The target is a DinB family protein from an unclassified Sphingobacterium.

Target sequence: MIDLSTSHLKLIDEQTYTHKESPEKWSKKEILGHLIDSASNNHRRFLLAQFEVNPIIFYDQDKWCKYNHYQVAPTQQLIDLWSALNKQLVHLWTNLTDEDFQRRANDQTLAFLAADYNSHLAHHLNQITGYIYLN

Starting nanobody, numbered sequentially along the chain: QVQLVESGGALVQPGGSLRLSCAASGFTDIILHMRWYRQAPGKEREWVAGMNVAKGTTSYEDSVKGRFTISRDDARNTVYLQMNSLKPEDTAVYYCNVFSWFSYWGQGTQVTVSS

Co-folded model of the target and the binder:
């Protein structure tokens, strides 16, 4: 999934990435930035839940997108960061026991959070690339 | 198309044994975890046993430790739950779950432990 999606993300030109339909709507580059922020915050959930009881971790996605300045960031840098963060998430999931997956963050099991994260990721990758990431 | 097909559920007396099977097919991504859940009438679905496929490690819910064993047959792409020393409180619909990139569920198989 990650390597396939990375190849699709690299095919999009900069004008398409930075295009905004309106000032209040995210560009494709800002959606990619949102996926970086989602990966970063979910990494914290999977990490902390291994040694804390039900850590509660929320973030303001609009402020994170705005203050990370994704619209003007180098696109290849964002793709690399997105890819690396997701590879680290898979690394964690490969090393968790299934008992670990029954631990909770945000009042949900890690098993639920992992499935929900990948569904959300597939949805937004479709918004950027037009490719359908369904099974 | 991903498919999970459970079988082996039956009516059995207390102290008896059953072996549940889950045949998995159609996966294109690496399988990370294989699990069994159960749901008794009027209760939430609960995790019973699981396997980290890459490490080969197994984990069990406390009430089934020492009685249940999860195992896998790579050649048949099948996961099993061996259930020994069955008790009336083990009565439930048992579900297979596989985590690959997405989470997949089987249809369930009924286990009833009653004299």
């Amino acid at each position: 999934m990650i390597d396939l999606s990375t190849s699709h993300l690299k095919l999009i030109d900069e004008q398409t990435y930075t295009h905004k339909e309106s000032p209040e709507k995210w560009s494709k580059k800002e959606i990619l930035g949102h996926l970086i922020d989602s990966a970063s915050n979910n990494h914290r959930r999977f990490l902390l839940a291994q040694f804390e009881v039900n850590p509660i971790i929320f973030y303001d996605q609009d402020k994170w997108c705005k203050y990370n300045h994704y619209q003007v960031a180098p696109t290849q840098q964002l793709i690399d960061l997105w890819s690396a963060l997701n590879k680290q998430l898979v690394h964690l999931w490969t090393n968790l026991t299934d008992e670990d997956f029954q631990r909770r963050a945000n009042d949900q099991t890690l098993a639920f959070l992992a499935a929900d994260y990948n569904s959300h990721l597939a949805h937004h990758l479709n918004q950027i690339t037009g490719y359908i990431y369904l099974n | 198309q991903v498919q999970l097909v459970e079988s082996g559920g039956a009516l059995v007396q207390p102290g008896g044994s059953l072996r549940l099977s889950c045949a998995a097919s159609g996966f294109t991504d690496i399988i990370l975890h294989m699990r069994w859940y159960r749901q008794a009438p009027g209760k939430e679905r609960e995790w019973v046993a699981g396997m980290n496929v890459a490490k080969g490690t197994t984990s069990y819910e406390d009430s089934v430790k020492g009685r249940f064993t999860i195992s896998r047959d790579d050649a048949r792409n099948t996961v099993y739950l061996q259930m020994n020393s069955l008790k009336p409180e083990d009565t439930a619909v048992y579900y297979c779950n596989v985590f690959s990139w997405f989470s997949y569920w089987g249809q369930g198989t009924q286990v009833t432990v009653s004299s």

All structures and outcomes here were computed, with the effect of each mutation inferred from how a structure prediction rated the interface.

The first trial made three mutations in the nanobody, Gly50→Asn + Phe99→Tyr + Phe102→Ile, and predicted binding was much weaker. In CDR3, Phe99 had rested against the target's Trp93 and Ala114, and Phe102 against Met1, Asn118 and Ala122, while Gly50 in CDR2 had only grazed the target's Asp98. The variant could not be placed reliably on the target. Burying a new hydroxyl, losing a flat ring or filling the space beside a glycine could each have been responsible. The starting sequence remained the working design.

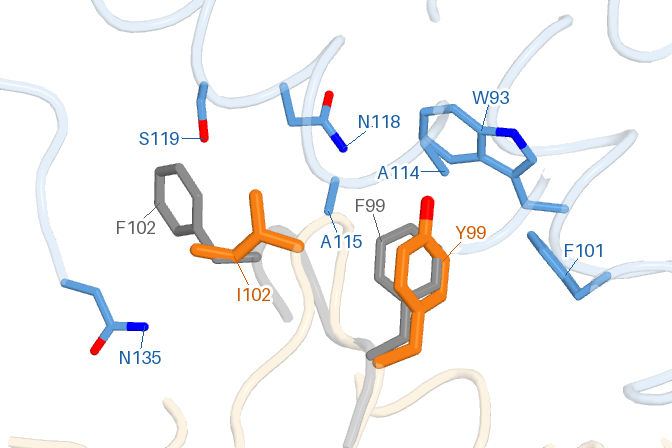
Phe102→Ile and Phe99→Tyr, laid onto the earlier pose near the target's Trp93, Ala114 and Asn118, with old side chains gray, new ones orange and target residues blue. Here and below, any dashes link polar atoms that lie close in one sampled model; the discussion ignores those that don't recur across predictions.

The second trial, Arg35→His in CDR1, also weakened predicted binding greatly. Arginine had formed a salt bridge with the target's Asp98. Histidine, shorter and mostly uncharged, still touched that aspartate but made no ion pair, and the binder's Leu32 lost contact with the target's Trp93. Because this mutation stood alone, it suggests that Asp98 needs a positive partner with enough reach. Arg35 was kept.

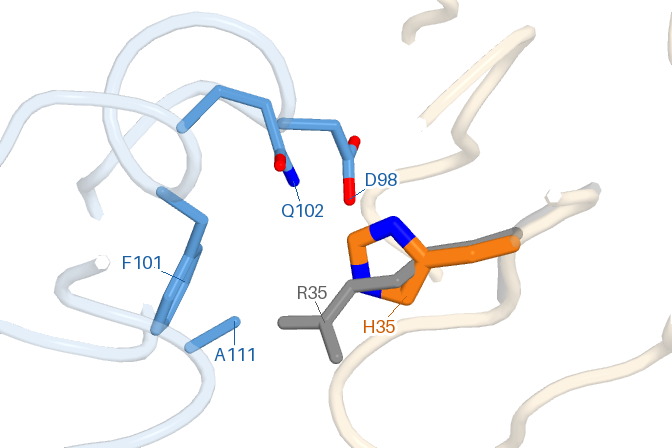
Arg35→His beside the target's Asp98, Phe101 and Gln102.

With Ala54→Phe + Lys55→Thr + Tyr104→Asn, the third trial gave far weaker predicted binding and no dependable pose. Lys55 in CDR2 had hydrogen-bonded to the target's Asn95, and Tyr104 in CDR3 to the terminal Asn135. Shorter replacements may have failed to reach these partners, or the bulky ring at position 54 may have crowded the target's Thr94, which alanine had just brushed. The mutations were discarded.

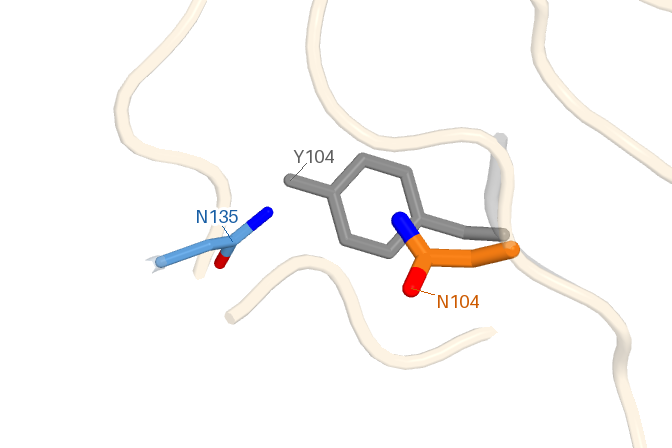
Tyr104→Asn, laid onto the earlier pose beside the target's Asn135.

The fourth trial changed CDR3 by Phe99→Trp + Phe102→Leu + Ser103→Asp, and predicted binding was weaker. Trp99 kept the old contacts and added the target's Phe101, and Asp103 lay more closely against Ala115 than serine had. Leu102, however, left Met1, Asn118 and Ala122 for Ser119 and Leu134. In the binder's CDR1, His33 lost its hydrogen bonds to the target's backbone at Trp93 and Leu96, and Leu32 came away from Trp93. The gains in CDR3 apparently did not repay these losses, and the working design was unchanged.

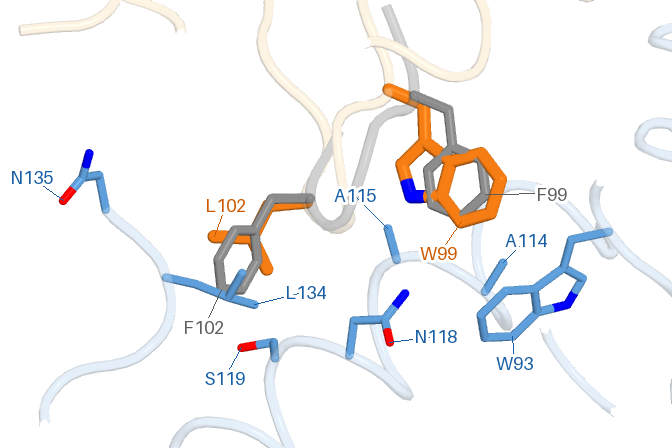
Phe102→Leu and Phe99→Trp among the target's Trp93, Ala114, Asn118, Ser119 and Leu134.

In the fifth trial, Arg35→His + Trp101→Leu + Tyr104→Thr made predicted binding much weaker, leaving the pose uncertain. Trp101 in CDR3 had covered a largely hydrophobic patch formed by the target's Met1, Ile2, Val90, Asn118 and Leu121. Leucine offers less surface, and threonine at 104 would hardly reach Asn135. Yet Arg35→His had been very damaging alone, so the result said little about its companions. None was retained.

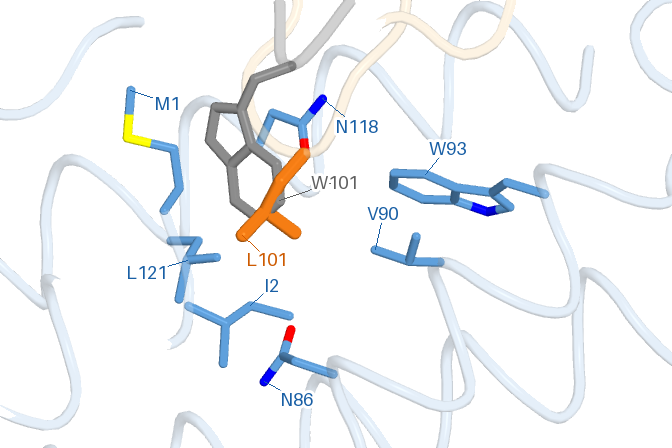
Trp101→Leu at the target's Met1, Ile2, Val90, Asn118 and Leu121.

The sixth trial tested Ser59→Lys in CDR2, and predicted binding became far weaker. Serine had sat against the target's Glu99, so a positive charge might have seemed a natural fit, but no reliable complex emerged. A plausible reading is that the position lies too close to the target to house a long side chain, whatever its charge. Serine stayed.

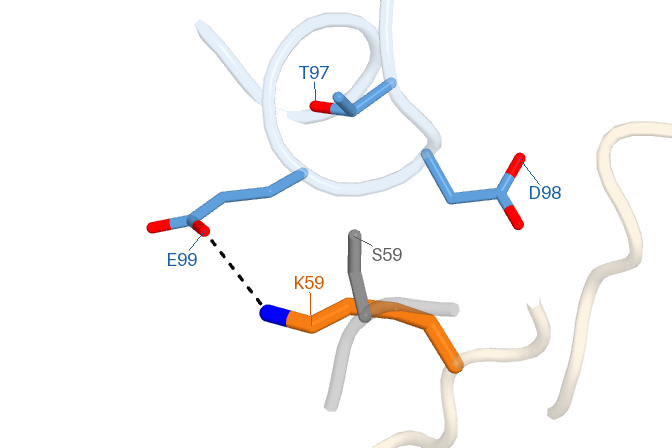
Ser59→Lys near the target's Thr97, Asp98 and Glu99.

Trp101→Phe, the seventh trial, strengthened predicted binding. The smaller ring kept its contacts with the target's Met1, Asn118 and Leu121, and the backbone hydrogen bond to Asn118 survived, although Ile2 and Val90 were no longer touched. Elsewhere the binder's Ser59 gained a hydrogen bond to the backbone of the target's Asp98, while His33 lost its bond to Leu96 and the binder's Asp62 approached the like-charged Glu99. This mixed exchange does not fully explain the gain, but phenylalanine may have let the nanobody seat itself better. The variant became the working design.

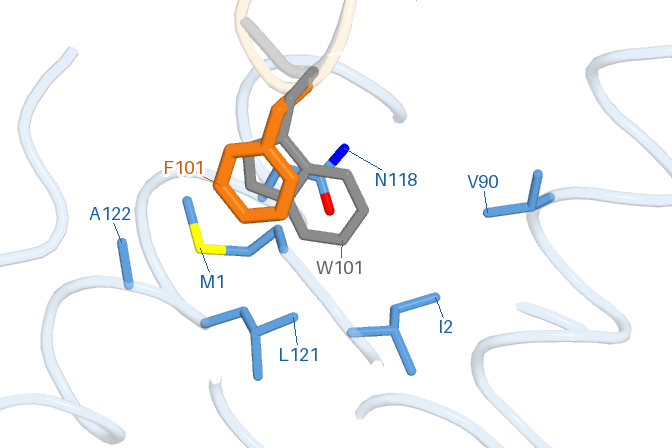
Trp101→Phe beside the target's Met1, Ile2, Val90, Asn118 and Leu121.

The eighth trial combined Asp29→Gln + His33→Lys + Ser103→Ala and was predicted to bind much more weakly, with no trustworthy pose. In CDR1, Asp29 had hydrogen-bonded to the backbone of the target's Met1. His33 had bonded to Asp98 and the Trp93 backbone while lying against the target's Phe101, a combination that a flexible lysine would struggle to reproduce. Ser103 had scarcely met the target, so the CDR1 mutations were the likelier causes. All three were dropped.

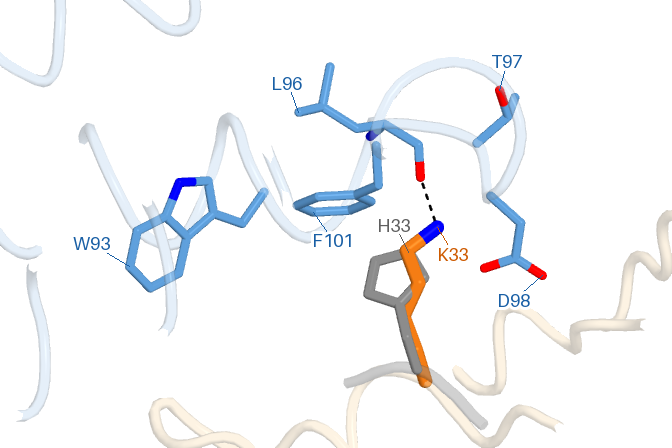
His33→Lys among the target's Trp93, Leu96, Asp98 and Phe101.

For Asp29→Phe + Asn52→Asp + Ala54→Arg, the ninth trial, predicted binding was again far weaker and the pose unresolved. Asn52 in CDR2 had hydrogen-bonded to the target's backbone at Thr94 and Leu96. Aspartate cannot donate such bonds as an amide does, and it would bring negative charge near the target's Asp98. Phenylalanine at 29 could not keep the bond to Met1, and arginine added bulk beside Thr94. With the causes inseparable, the working design stood.

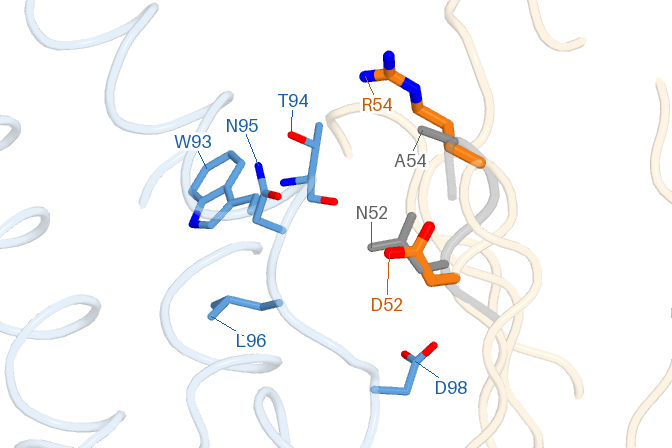
Asn52→Asp and Ala54→Arg along the target's Trp93, Thr94, Asn95, Leu96 and Asp98.

The tenth trial introduced Ser59→Thr + Phe99→Met + Tyr104→Phe, and stronger predicted binding followed. Thr59 kept a hydrogen bond to the backbone of the target's Glu99, gave up the one to Asp98, and nestled against Thr97 and Glu99. Flexible Met99 stayed on Trp93 and exchanged Ala114 for the target's Phe101. The binder's own Phe101 now also reached Ile2, Val90 and Trp93. Phe104 had no lasting contact with the target, suggesting that tyrosine's contact with Asn135 had been dispensable. Closer hydrophobic packing may explain the gain, though no single mutation could be credited. All three entered the working design.

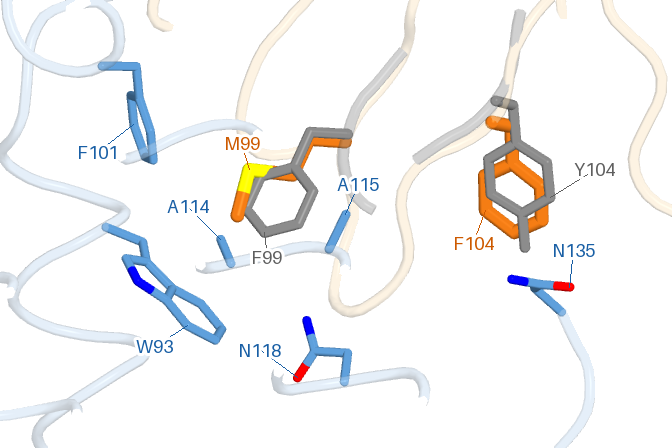
Phe99→Met and Tyr104→Phe with the target's Trp93, Phe101, Ala114 and Asn135.

In the eleventh trial, Gly50→Leu + Ala54→Pro + Phe102→His left predicted binding much weaker, and the nanobody adopted a different pose. Phe102 had lain against the target's Met1, Asn118, Ala122 and Tyr133, whereas the more polar histidine met only Ala111. Pro54 touched Val90 and Thr94, and Leu50 made no consistent contact. Either a reshaped CDR2 or the loss of the hydrophobic ring could have displaced the binder. The variant was set aside.

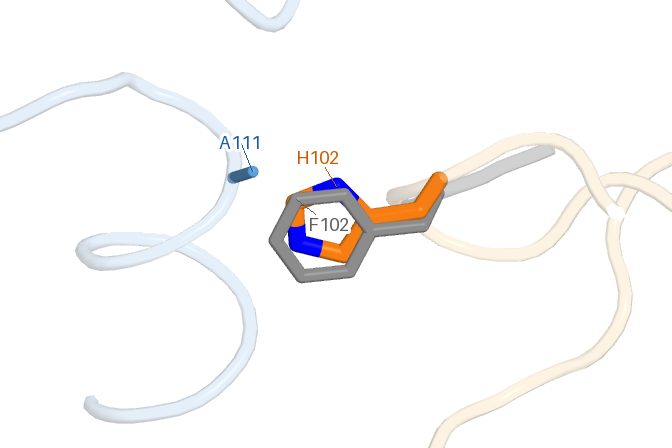
Phe102→His near the target's Ala111, with the old binder laid onto the new pose.

Asp29→Tyr alone made up the twelfth trial, and predicted binding was far weaker, with no reliable placement on the target. The small carboxylate had accepted a hydrogen bond from the backbone of Met1, at the start of the target chain. Glutamine and phenylalanine had also appeared here in variants that lost their pose, and this isolated mutation supported the inference that a short, acidic side chain suits the site. Asp29 remained.

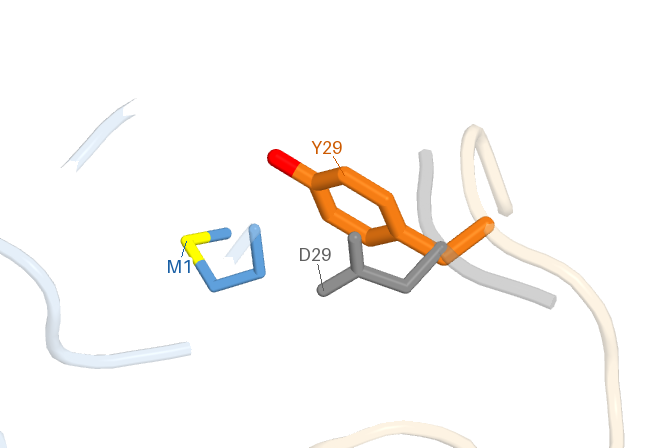
Asp29→Tyr beside the target's Met1.

The thirteenth trial, Arg35→Gly + Gly50→Ile + Ser103→Thr, produced much weaker predicted binding and no credible pose. Glycine at 35 removed the side chain that paired with the target's Asp98, which by analogy with the second trial may have been enough. Isoleucine at 50 added bulk near the same aspartate, and threonine enlarged a residue that had only skimmed Ala115. Nothing was carried forward.

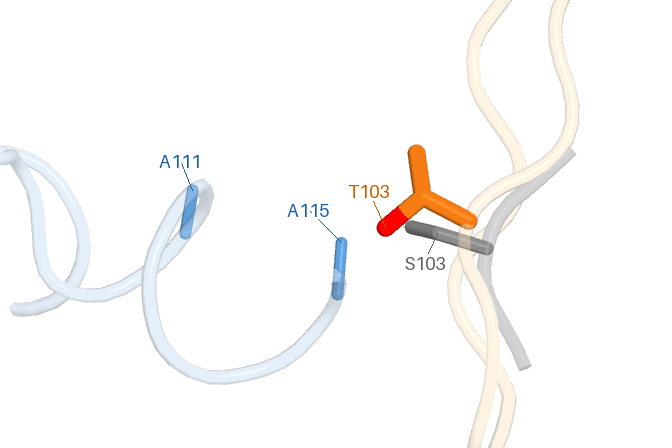
Ser103→Thr, laid onto the earlier pose near the target's Ala111 and Ala115.

Thr57→Arg + Phe101→Ile + Phe102→Met, in the fourteenth trial, sharply weakened predicted binding. Ile101 kept the backbone hydrogen bond to the target's Asn118, but of the broad patch the ring had covered, its side chain reached only Met1. Met102 held Asn118 and Ala122 but lost Met1 and Tyr133. In CDR2, Arg57 found no steady partner where threonine had lightly touched Thr97. The shrunken CDR3 footprint suggested that aliphatic side chains were poor substitutes for this pair of rings, and the working design kept both.

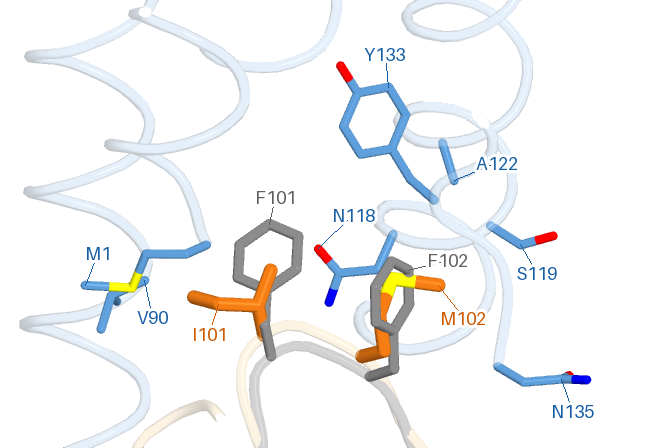
Phe101→Ile and Phe102→Met near the target's Met1, Val90, Asn118, Ala122 and Tyr133.

The fifteenth trial paired Ile30→Pro + Thr57→Ile, and predicted binding was stronger. Position 30 in CDR1 made no persistent target contact before or after, and Ile57 only grazed the target's Thr97, as threonine had. The contacts therefore do not explain the result. Proline may have steadied the loop between Asp29 and His33, but that is conjecture. Both mutations joined the working design.

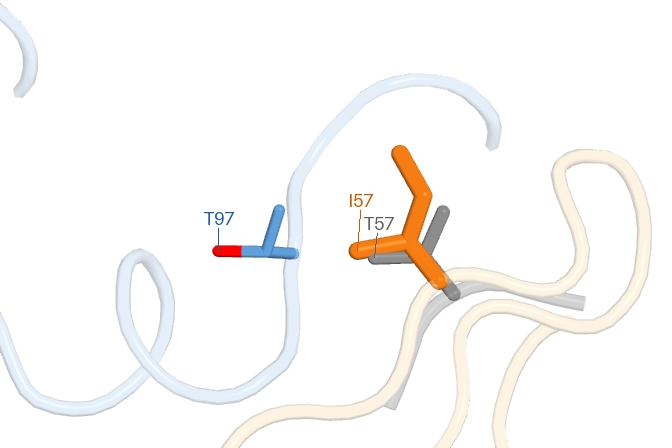
Thr57→Ile beside the target's Thr97.

The sixteenth trial, Thr59→Leu, gave far weaker predicted binding. Leucine lay against the target's Asp98 and Glu99, but lost the contact with Thr97 and had no hydroxyl to bond to the Glu99 backbone. The binder's His33 lost its hold on Asp98, and framework Trp47 came off Glu99, while Leu32 and Arg35 picked up contacts with the target's Trp93 and Phe101, respectively. Together with the lysine result, this implied that position 59 needs a small, hydroxyl-bearing residue that leaves its neighbors undisturbed. Threonine was retained.

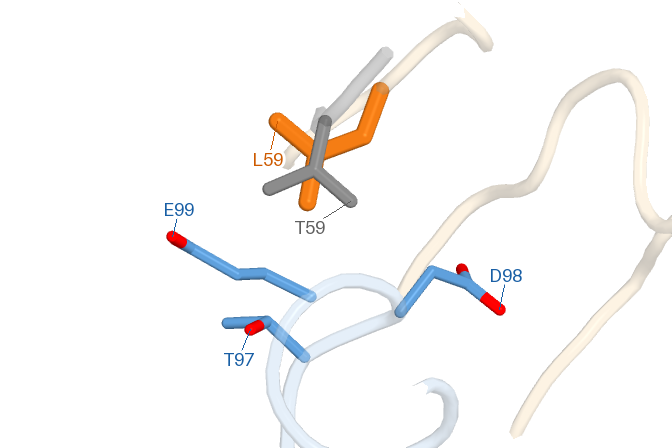
Thr59→Leu against the target's Thr97, Asp98 and Glu99.

In the seventeenth trial, Ala54→Ser + Met99→Glu was predicted to bind much more weakly. Ser54 gained a hydrogen bond to the backbone of the target's Thr94. The new glutamate, however, made only glancing contact with the target's Trp93 and Phe101, where methionine had fitted closely, and the binder's Phe101 also lost Trp93. Placing a charge against these aromatic rings probably cost more than the new bond returned, although neither mutation was tested alone. Both were discarded.

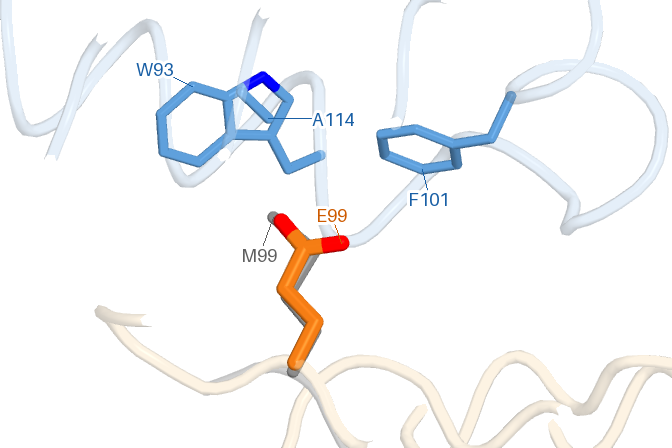
Met99→Glu near the target's Trp93, Phe101 and Ala114.

The best design overall was that of the fifteenth trial, carrying Ile30→Pro + Thr57→Ile + Ser59→Thr + Phe99→Met + Trp101→Phe + Tyr104→Phe. Its interface was modelled with confidence, and its predicted binding was far stronger than that of the starting nanobody.

Final sequence: QVQLVESGGALVQPGGSLRLSCAASGFTDPILHMRWYRQAPGKEREWVAGMNVAKGITTYEDSVKGRFTISRDDARNTVYLQMNSLKPEDTAVYYCNVMSFFSFWGQGTQVTVSS

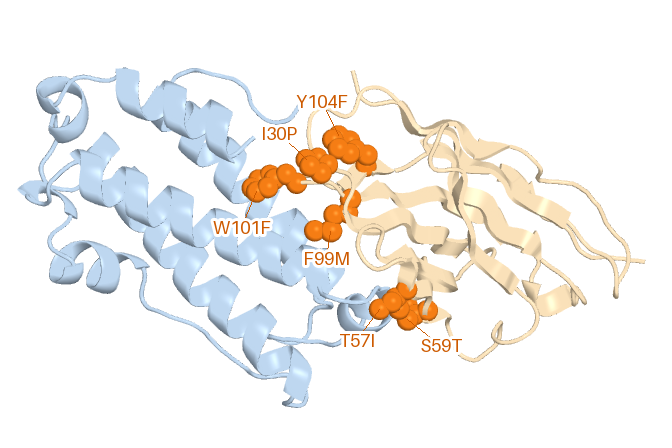
The whole final complex, with the target pale blue, the binder pale orange and the side chains that differ from the start shown as orange spheres.

The predictions favored a binder that met two kinds of surface on this target. One was the polar stretch from Thr94 to Glu99, centered on Asp98. There the binder used Arg35 for a salt bridge, His33 and Asn52 for hydrogen bonds, Lys55 to reach Asn95 and framework Trp47 for packing, with a small hydroxyl-bearing residue at 59. The other was largely hydrophobic. It favored an uncharged, nonpolar residue such as methionine at binder position 99, against the target's Trp93 and Phe101, and phenylalanines at binder positions 101 and 102, covering Met1, Ile2, Val90, Asn118, Leu121, Ala122 and Tyr133. At the edge, Asp29 held the backbone of the target's Met1.

Single mutations argued most clearly against giving up the salt bridge at 35, placing a long or bulky residue at 59, or putting a large ring at 29. Combined mutations argued, less certainly, against a charge at 99, nonaromatic residues at 101 and 102, and larger side chains at 50 and 54. Even within the hydrophobic patch, the predictions valued fit above size, preferring phenylalanine to tryptophan at binder position 101.